User: The target is the DUF1311 domain-containing protein from Caulobacter sp. 602-2.
Target sequence: MRLVRVAGLFLALFAFSYAEFASAQAVPRAEASSRPEGRCDQASSQAKTFSCYFELAATSRAEVQRAFDRSLESAMALDREFNAHPRAQGAPSASLVNRLKLSQTAWLQYSDAQCGLEGETSFGGSGTDILDAACRYRMNSNRLKELEAARQRLER
Starting binder, a nanobody, each chain numbered sequentially as shown: QVQLQESGGGLVQAGGSLRLSCAASGTIDRIHATGWYRQAPGKEREFVAAIAKRGNTYYADSVKGRFTISRDNAKNTVYLQMNSLKPEDTAVYYCAVYNFSSDQNNEGEYWGQGTQVTVSS

A model of the two together, with the target as the first chain:
Amino acid sequence: MRLVRVAGLFLALFAFSYAEFASAQAVPRAEASSRPEGRCDQASSQAKTFSCYFELAATSRAEVQRAFDRSLESAMALDREFNAHPRAQGAPSASLVNRLKLSQTAWLQYSDAQCGLEGETSFGGSGTDILDAACRYRMNSNRLKELEAARQRLER
Amino acid sequence: QVQLQESGGGLVQAGGSLRLSCAASGTIDRIHATGWYRQAPGKEREFVAAIAKRGNTYYADSVKGRFTISRDNAKNTVYLQMNSLKPEDTAVYYCAVYNFSSDQNNEGEYWGQGTQVTVSS
Repeated sequence: MRLVRVAGLFLALFAFSYAEFASAQAVPRAEASSRPEGRCDQASSQAKTFSCYFELAATSRAEVQRAFDRSLESAMALDREFNAHPRAQGAPSASLVNRLKLSQTAWLQYSDAQCGLEGETSFGGSGTDILDAACRYRMNSNRLKELEAARQRLER
Repeated sequence: QVQLQESGGGLVQAGGSLRLSCAASGTIDRIHATGWYRQAPGKEREFVAAIAKRGNTYYADSVKGRFTISRDNAKNTVYLQMNSLKPEDTAVYYCAVYNFSSDQNNEGEYWGQGTQVTVSS
């Protein structure tokens, strides 16, 4: 009696979500091909796909580094302004610089572990390296957005 | 910091062979992939070959069957053996590595200065 009611509600929810997921896979070809990873996914060989994603990962990583360096400059300026004011006895000095560095180090370790995991879902072969590189491009793209948002907040 | 030194370029007649080397030194933690690229005058830089950390190799169609990429992990050196060279292979050849490190100052992509390969007919 309890199992039938739970199973009925559970199946209805999953069936609805499953149907919506399946129908959402139909992406217009022109929009998919306009994204940088869309060009990589349309490559005619695994070597072209790998080289495409490797270049995206490497280029986007350089963009992340530049964005981090800009955010670091903003954090340094704000730390200097904050630490120039009197503080309560025993209160620690502010260090947005240290927090930003810790955040970046954690992100590097996380993205490497996650992309290693995603690469391994193909259980070897050349697909492993392609999935790893595509993951790194995605991680870098998301991180770039985070760092730009952080910089804007640091610059008030 | 990672430094890359390319070597093995030069002038060779069509049909000849060269072996390029890319030696990595400095603060090396984990090289994730090494790639060879080339740029001819007035053209965009193009992918030539790569070897991933897992050992898989990738080749541009224009060099497949003529070029072989290999790695000596003990020397942190990647080689590009170029056989059956054509005048169209004339370019500056660059190596690039991706060095993973938990130190963000050492993490990332590094490029060599390039080595000239000239193939005369």
Structures and binding effects here are all computed, not measured, and the predictions may be wrong.
Take A52→K first. A52 sits in CDR2 and packs against the target's D129. Will the change let the binder engage the target more strongly?

Advisor: No, much less strongly, by the prediction. The starting design remains the best so far. The model gives no reliable placement for K52, so its contacts can't be read. Lysine's charge might seem to suit D129, but the likely problem is size: a long side chain replaces a very small one.

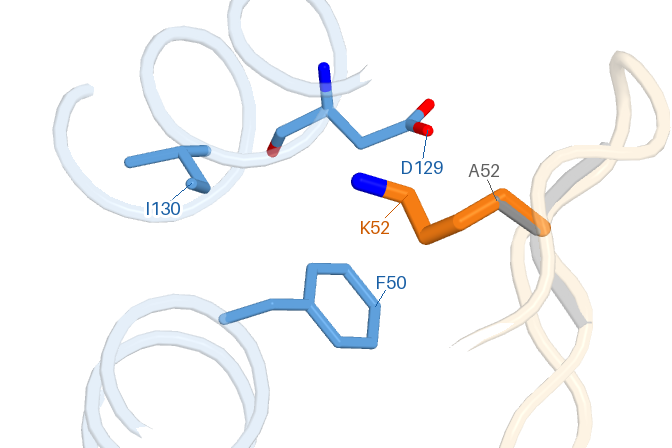
Close-up of A52→K laid onto the starting design's pose, with the old side chain gray, the new one orange and the target's F50, D129 and I130 blue. The close-ups each come from a single predicted structure, whose polar contacts are dashed; only those that persist from model to model count as bonds in the text.

User: Next, F100→T, in CDR3. F100 makes only slight contact with the target's D112. Does the change favour binding or disfavour it?

Advisor: It is predicted to disfavour it, so the starting design stays in place. The binder shifts in the model: T100 now packs against D112 and the binder's H32 hydrogen-bonds to D112, while Y58 loses its packing on S126. Threonine is smaller and less hydrophobic than phenylalanine, which may be the cost, though F100's slight contact doesn't fully explain it.

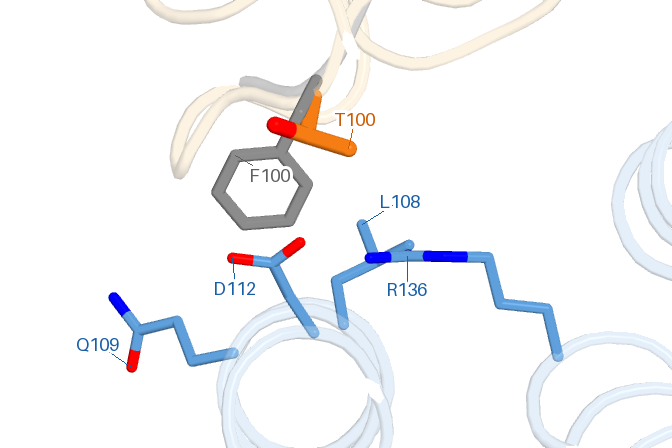
Close-up of F100→T with the target's L108, Q109, D112 and R136.

User: Now a double change, Y58→M + F100→H. Y58, in CDR2, packs on the target's A47, F50, S126 and D129, and its side chain hydrogen-bonds to D129 and to the backbone of S126. F100 still only grazes D112. Is it true, as my colleague thinks, that this variant binds the target more poorly than the best design so far? I would value your opinion.

Advisor: Yes, your colleague is probably right: binding is predicted to be far weaker, and the variant is dropped. Neither new side chain is placed reliably. Methionine can't replace the hydrogen bonds of tyrosine's hydroxyl, which may matter here, but the two changes came together and their effects can't be separated.

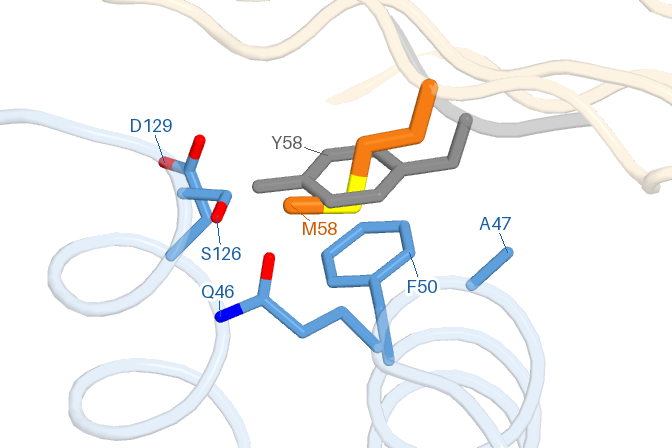
Close-up of Y58→M, from the double change with F100→H, with the target's Q46, A47, F50, S126 and D129.

User: Statement: A33→M + Y58→I would impair recognition of the target. True? A33, in CDR1, packs on the target's F54, and Y58 has the contacts I just described.

Advisor: True, recognition would be badly impaired, according to the prediction. The starting design is still the one to beat. Again the model offers no dependable position for either residue. Isoleucine lacks tyrosine's hydrogen-bonding group, and methionine is much bulkier than alanine; either could be responsible, or both.

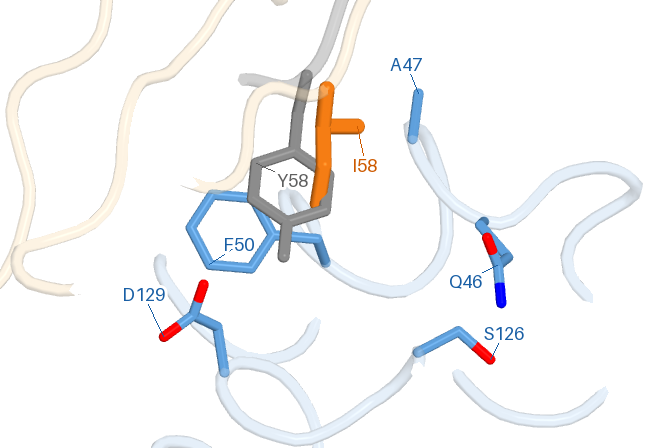
Close-up of Y58→I, from the double change with A33→M, with the target's Q46, A47, F50, S126 and D129.

User: Could Y98→H boost the avidity of the binder for the target? Y98 is in CDR3 and packs on the target's R61.

Advisor: No, binding likely stays level, and the change is not carried forward. H98 has no lasting contact with the target, the binder shifts, and Y58 loses its hydrogen bond to the backbone of S126. Perhaps the packing of Y98 on R61 contributes little in this pose.

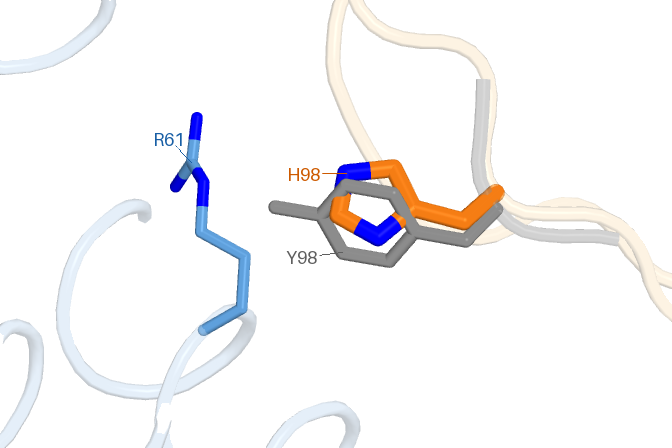
Close-up of Y98→H with the target's R61.

User: Will A52→K + N56→V let the binder engage the target more strongly? A52 packs on D129. N56, also in CDR2, hydrogen-bonds through its side chain to D129 and to the backbone of G125.

Advisor: No, much less strongly, as far as the model can tell, so the starting design holds. Neither new residue has a trustworthy position. Valine's side chain can't form hydrogen bonds as asparagine's does, but A52→K alone was already predicted to be far worse, so this variant says little about N56 itself.

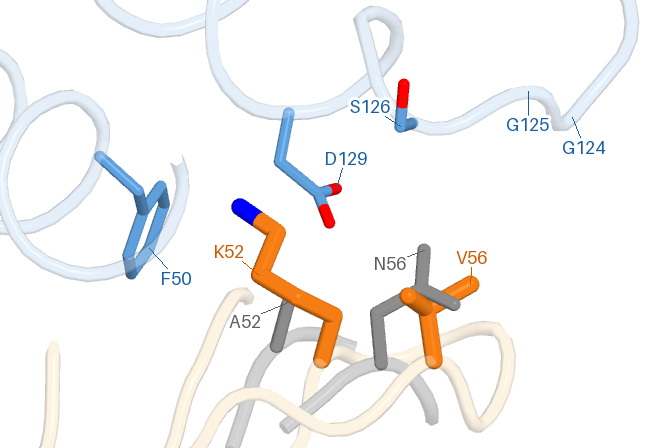
Close-up of A52→K + N56→V with the target's F50, G124, G125, S126 and D129.

User: Does R54→F + Y98→A favour binding or disfavour it? R54, in CDR2, forms salt bridges with the target's E120, D129 and D132 and packs on T128. Y98 packs on R61.

Advisor: It disfavours it, the prediction says, and the variant is set aside. The new contacts can't be read with confidence. Phenylalanine has no positive charge to offer three acidic residues, a plausible reason for the loss. Y98→A was not tried alone, however, so its share is unknown.

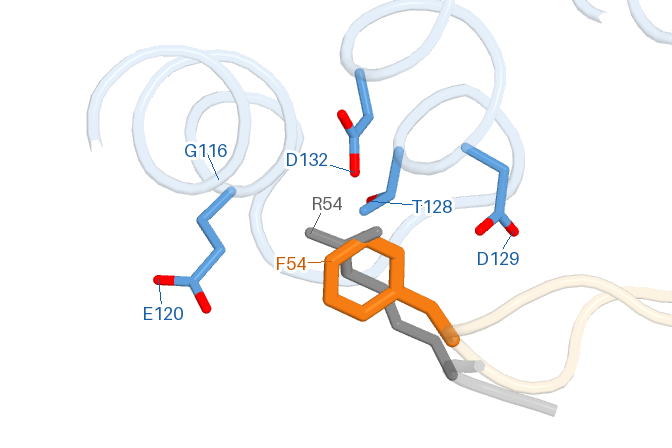
Close-up of R54→F, from the double change with Y98→A, with the target's G116, E120, T128, D129 and D132.

User: Back to F100, which lightly touches D112. Is it true, as my colleague thinks, that the F100→R variant binds the target more poorly than the best design so far? I would value your opinion.

Advisor: Yes, I'd side with your colleague: weaker binding is predicted, and the starting design stays. The model doesn't settle where R100 goes, so no contact explains the result. An arginine might have been expected to pair with D112, but it also gives up phenylalanine's hydrophobic character, as threonine did.

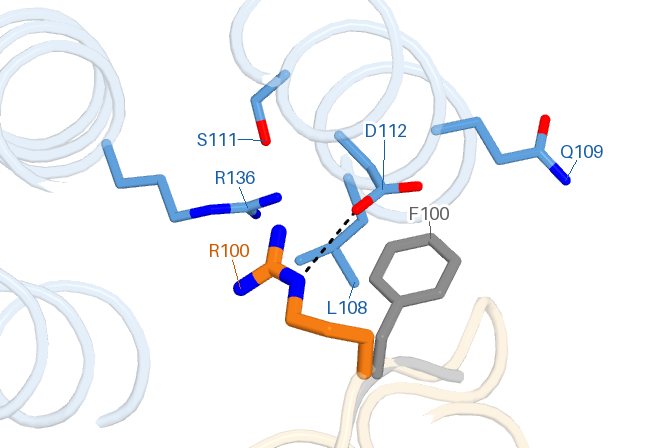
Close-up of F100→R with the target's L108, Q109, S111, D112 and R136.

User: Then the opposite charge. Statement: F100→E would impair recognition of the target. True?

Advisor: Probably true, though this prediction is less certain than the last. The change is not kept. The binder shifts, and E100 packs on the target's R136 and forms a salt bridge with it. That is a sensible charge pairing, but it seems not to make up for the lost hydrophobic side chain.

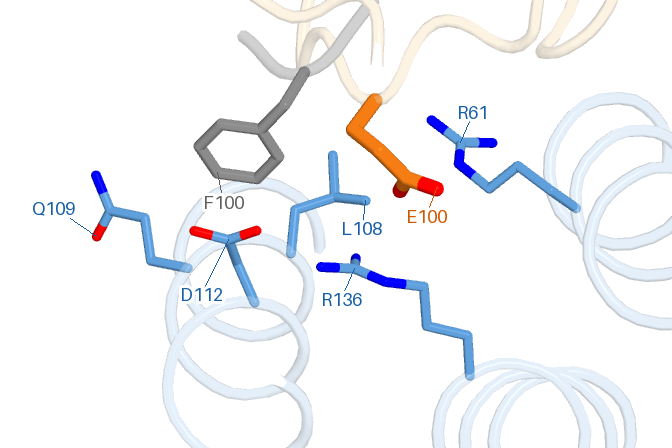
Close-up of F100→E with the target's R61, L108, Q109, D112 and R136.

User: Could D29→S boost the avidity of the binder for the target? D29 is in CDR1 and has no steady contact with the target.

Advisor: Yes, it likely boosts binding, and D29→S becomes part of the best design so far. S29 doesn't touch the target steadily either. The binder shifts, however: Y37 gains a hydrogen bond to S51 and F47 packs on A47, while N56 loses its bond to the backbone of G125. Removing a negative charge may ease repulsion from the acidic residues at this site, but the contacts don't prove it.

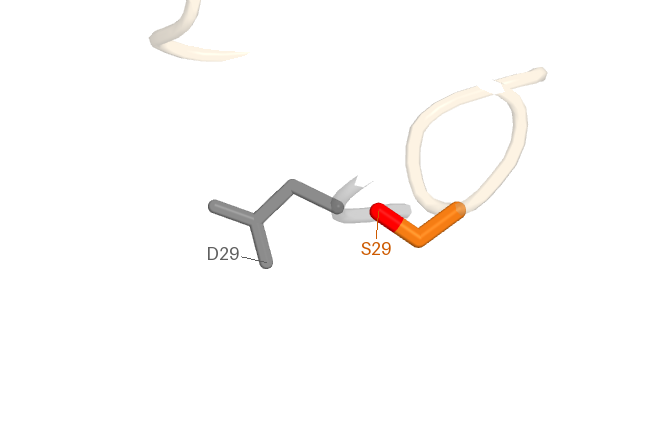
Close-up of D29→S, with no target residue near enough to be drawn.

User: On that new background, will A52→L let the binder engage the target more strongly? A52 packs on D129.

Advisor: No, much less strongly, if the prediction holds, so the D29→S design stands. L52 has no reliable placement. Leucine is uncharged, unlike lysine, yet both are predicted to do great harm. What they share is bulk, so the position probably needs a small side chain.

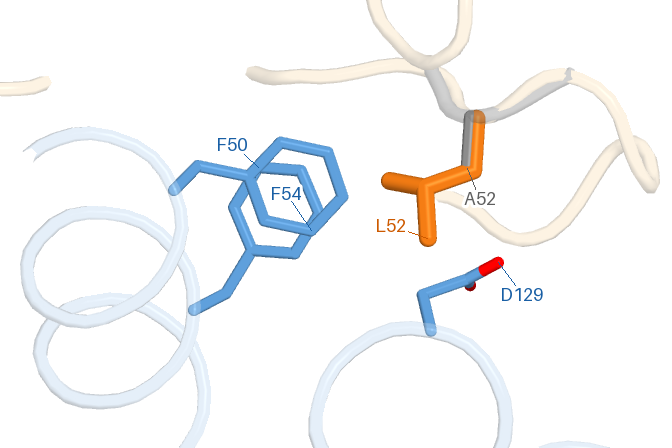
Close-up of A52→L laid onto the earlier design's pose, with the target's F50, F54 and D129.

User: Does Y98→F + S101→T favour binding or disfavour it? In this design Y98 packs on the target's F54 and A58, while S101, also in CDR3, lies at the edge of R61, L108 and D112.

Advisor: Neither, it seems from the prediction, and the D29→S design is retained. F98 keeps the packing on F54 and A58, and T101 has the same marginal contacts as S101. Elsewhere, E109 now packs on A58 and Y37 loses its hydrogen bond to S51. Both replacements resemble the originals, which probably explains the small effect.

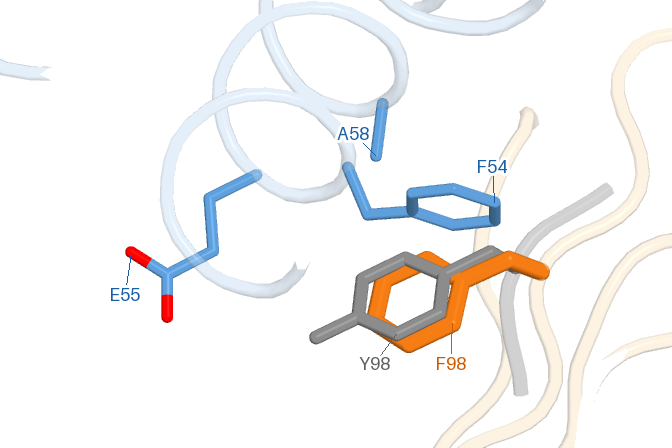
Close-up of Y98→F, from the double change with S101→T, with the target's F54, E55 and A58.

User: F100 now packs on the target's F54, A57, A58 and R136, and its backbone hydrogen-bonds to R136. Is it true, as my colleague thinks, that the F100→Q variant binds the target more poorly than the best design so far? I would value your opinion.

Advisor: Yes, your colleague's view matches the prediction, and the change is rejected. Q100 hydrogen-bonds to R136 through its side chain but loses the packing on F54, A57 and A58. H32, Y37 and Y98 pick up packing on D132, F54 and R61, while Y37 loses its bond to S51, F47 its packing on A47, and Q104 its packing on L108. A polar side chain is probably a poor match for that hydrophobic patch.

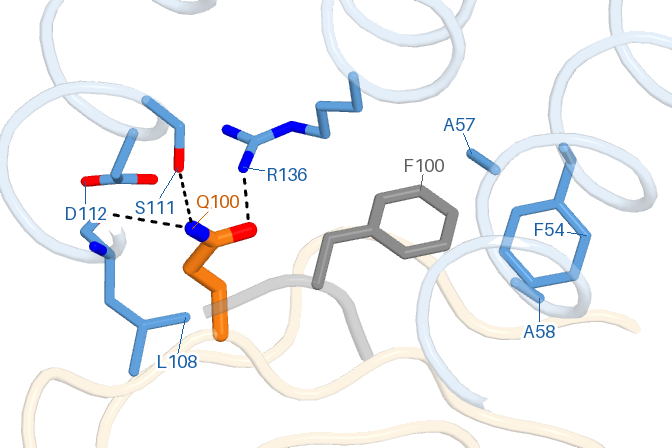
Close-up of F100→Q with the target's F54, A57, A58, L108, S111, D112 and R136.

User: Statement: E109→R would impair recognition of the target. True? E109, in CDR3, just reaches A58.

Advisor: Not true; recognition is predicted to improve greatly. The best design so far now carries D29→S and E109→R. R109 packs on the target's E55 and forms a salt bridge with it, and Y98 gains a hydrogen bond to E55, though Q104 loses its packing on L108. Reversing the charge likely turns a mismatch with E55 into an attraction.

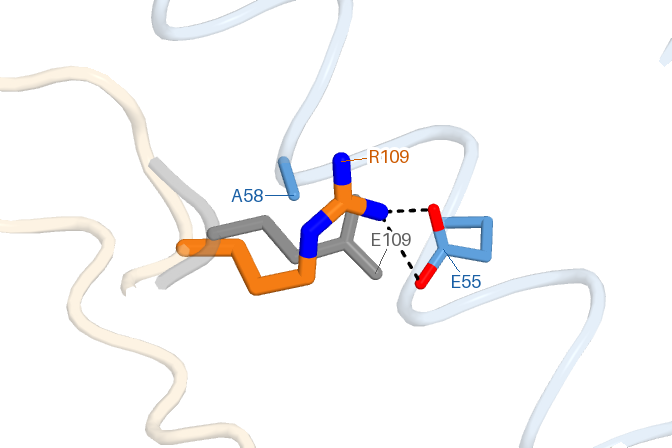
Close-up of E109→R with the target's E55 and A58.

User: Could S101→G + E107→P boost the avidity of the binder for the target? Both are in CDR3. S101 makes marginal contact with D112 and R136, and E107 with A58 and A62.

Advisor: Yes, it likely boosts binding, and both changes join the best design so far. G101 hydrogen-bonds to R61 through its backbone, and P107 packs on R61 and Q65. F100 also reaches R61, and Q104 packs on Q65 and L108. In exchange, H32 loses its contacts with R136, and R54 its salt bridge with E120. The added CDR3 contacts may outweigh those losses, but the pair was tried only together, so neither change can claim the gain.

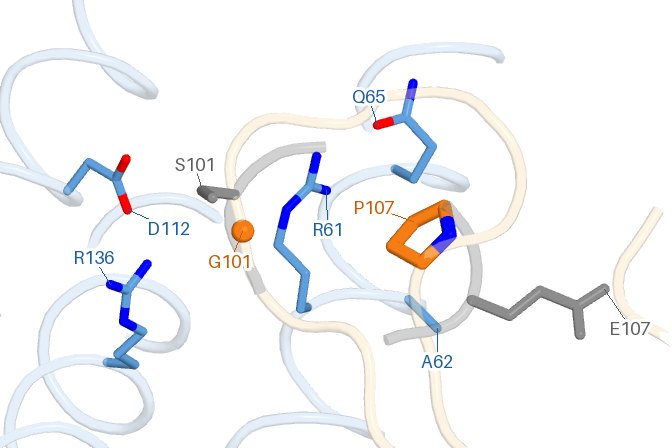
Close-up of S101→G + E107→P with the target's R61, A62, Q65, D112 and R136.

User: F100 now packs on F54, A57, A58, R61 and R136, with its backbone still bonded to R136. Will F100→I let the binder engage the target more strongly?

Advisor: No, about as strongly, by the prediction, so F100 stays. I100 keeps all of those contacts except the packing on R61. Isoleucine is also bulky and hydrophobic, which probably matters more here than an aromatic ring.

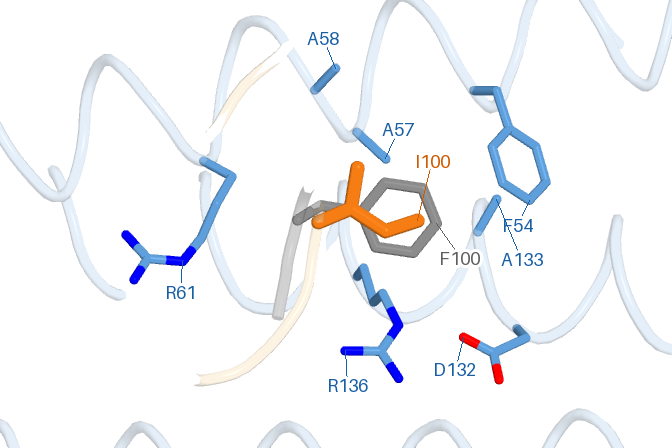
Close-up of F100→I with the target's F54, A57, A58, R61, D132, A133 and R136.

User: Which design is best overall, and what does this target want from a binder?

Advisor: The best combines D29→S, S101→G, E107→P and E109→R, and is predicted to bind far more strongly than the starting design.
Final design: QVQLQESGGGLVQAGGSLRLSCAASGTISRIHATGWYRQAPGKEREFVAAIAKRGNTYYADSVKGRFTISRDNAKNTVYLQMNSLKPEDTAVYYCAVYNFGSDQNNPGRYWGQGTQVTVSS

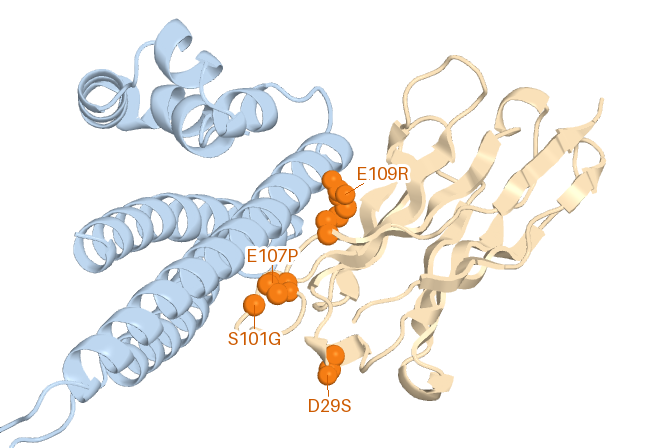
The whole final complex, with the target pale blue, the binder pale orange and the side chains that differ from the start shown as orange spheres.

The predictions favor a small residue at 52, where both lysine and leucine do great harm. At 100 they favor a bulky hydrophobic side chain: phenylalanine and isoleucine are about equal, threonine, arginine and glutamine are worse, and glutamate probably is too. At 109 they favor a positive charge to meet the target's E55.

Other lessons are less certain. Y58 packs and hydrogen-bonds around F50, S126 and D129, and R54 pairs with D129 and D132, so keeping both looks wise, but each was replaced only alongside another residue. The same caution covers A33, which packs on F54, and N56, which bonds to D129. Glycine at 101 with proline at 107 is favored as a pair. Serine is favored over aspartate at 29, for reasons the contacts leave open. Position 98 seems more tolerant: histidine left binding level in the starting design, as did phenylalanine when paired with S101→T.

What to avoid, then, is bulk at 52, polar or charged side chains at 100, and a negative charge at 109 facing E55.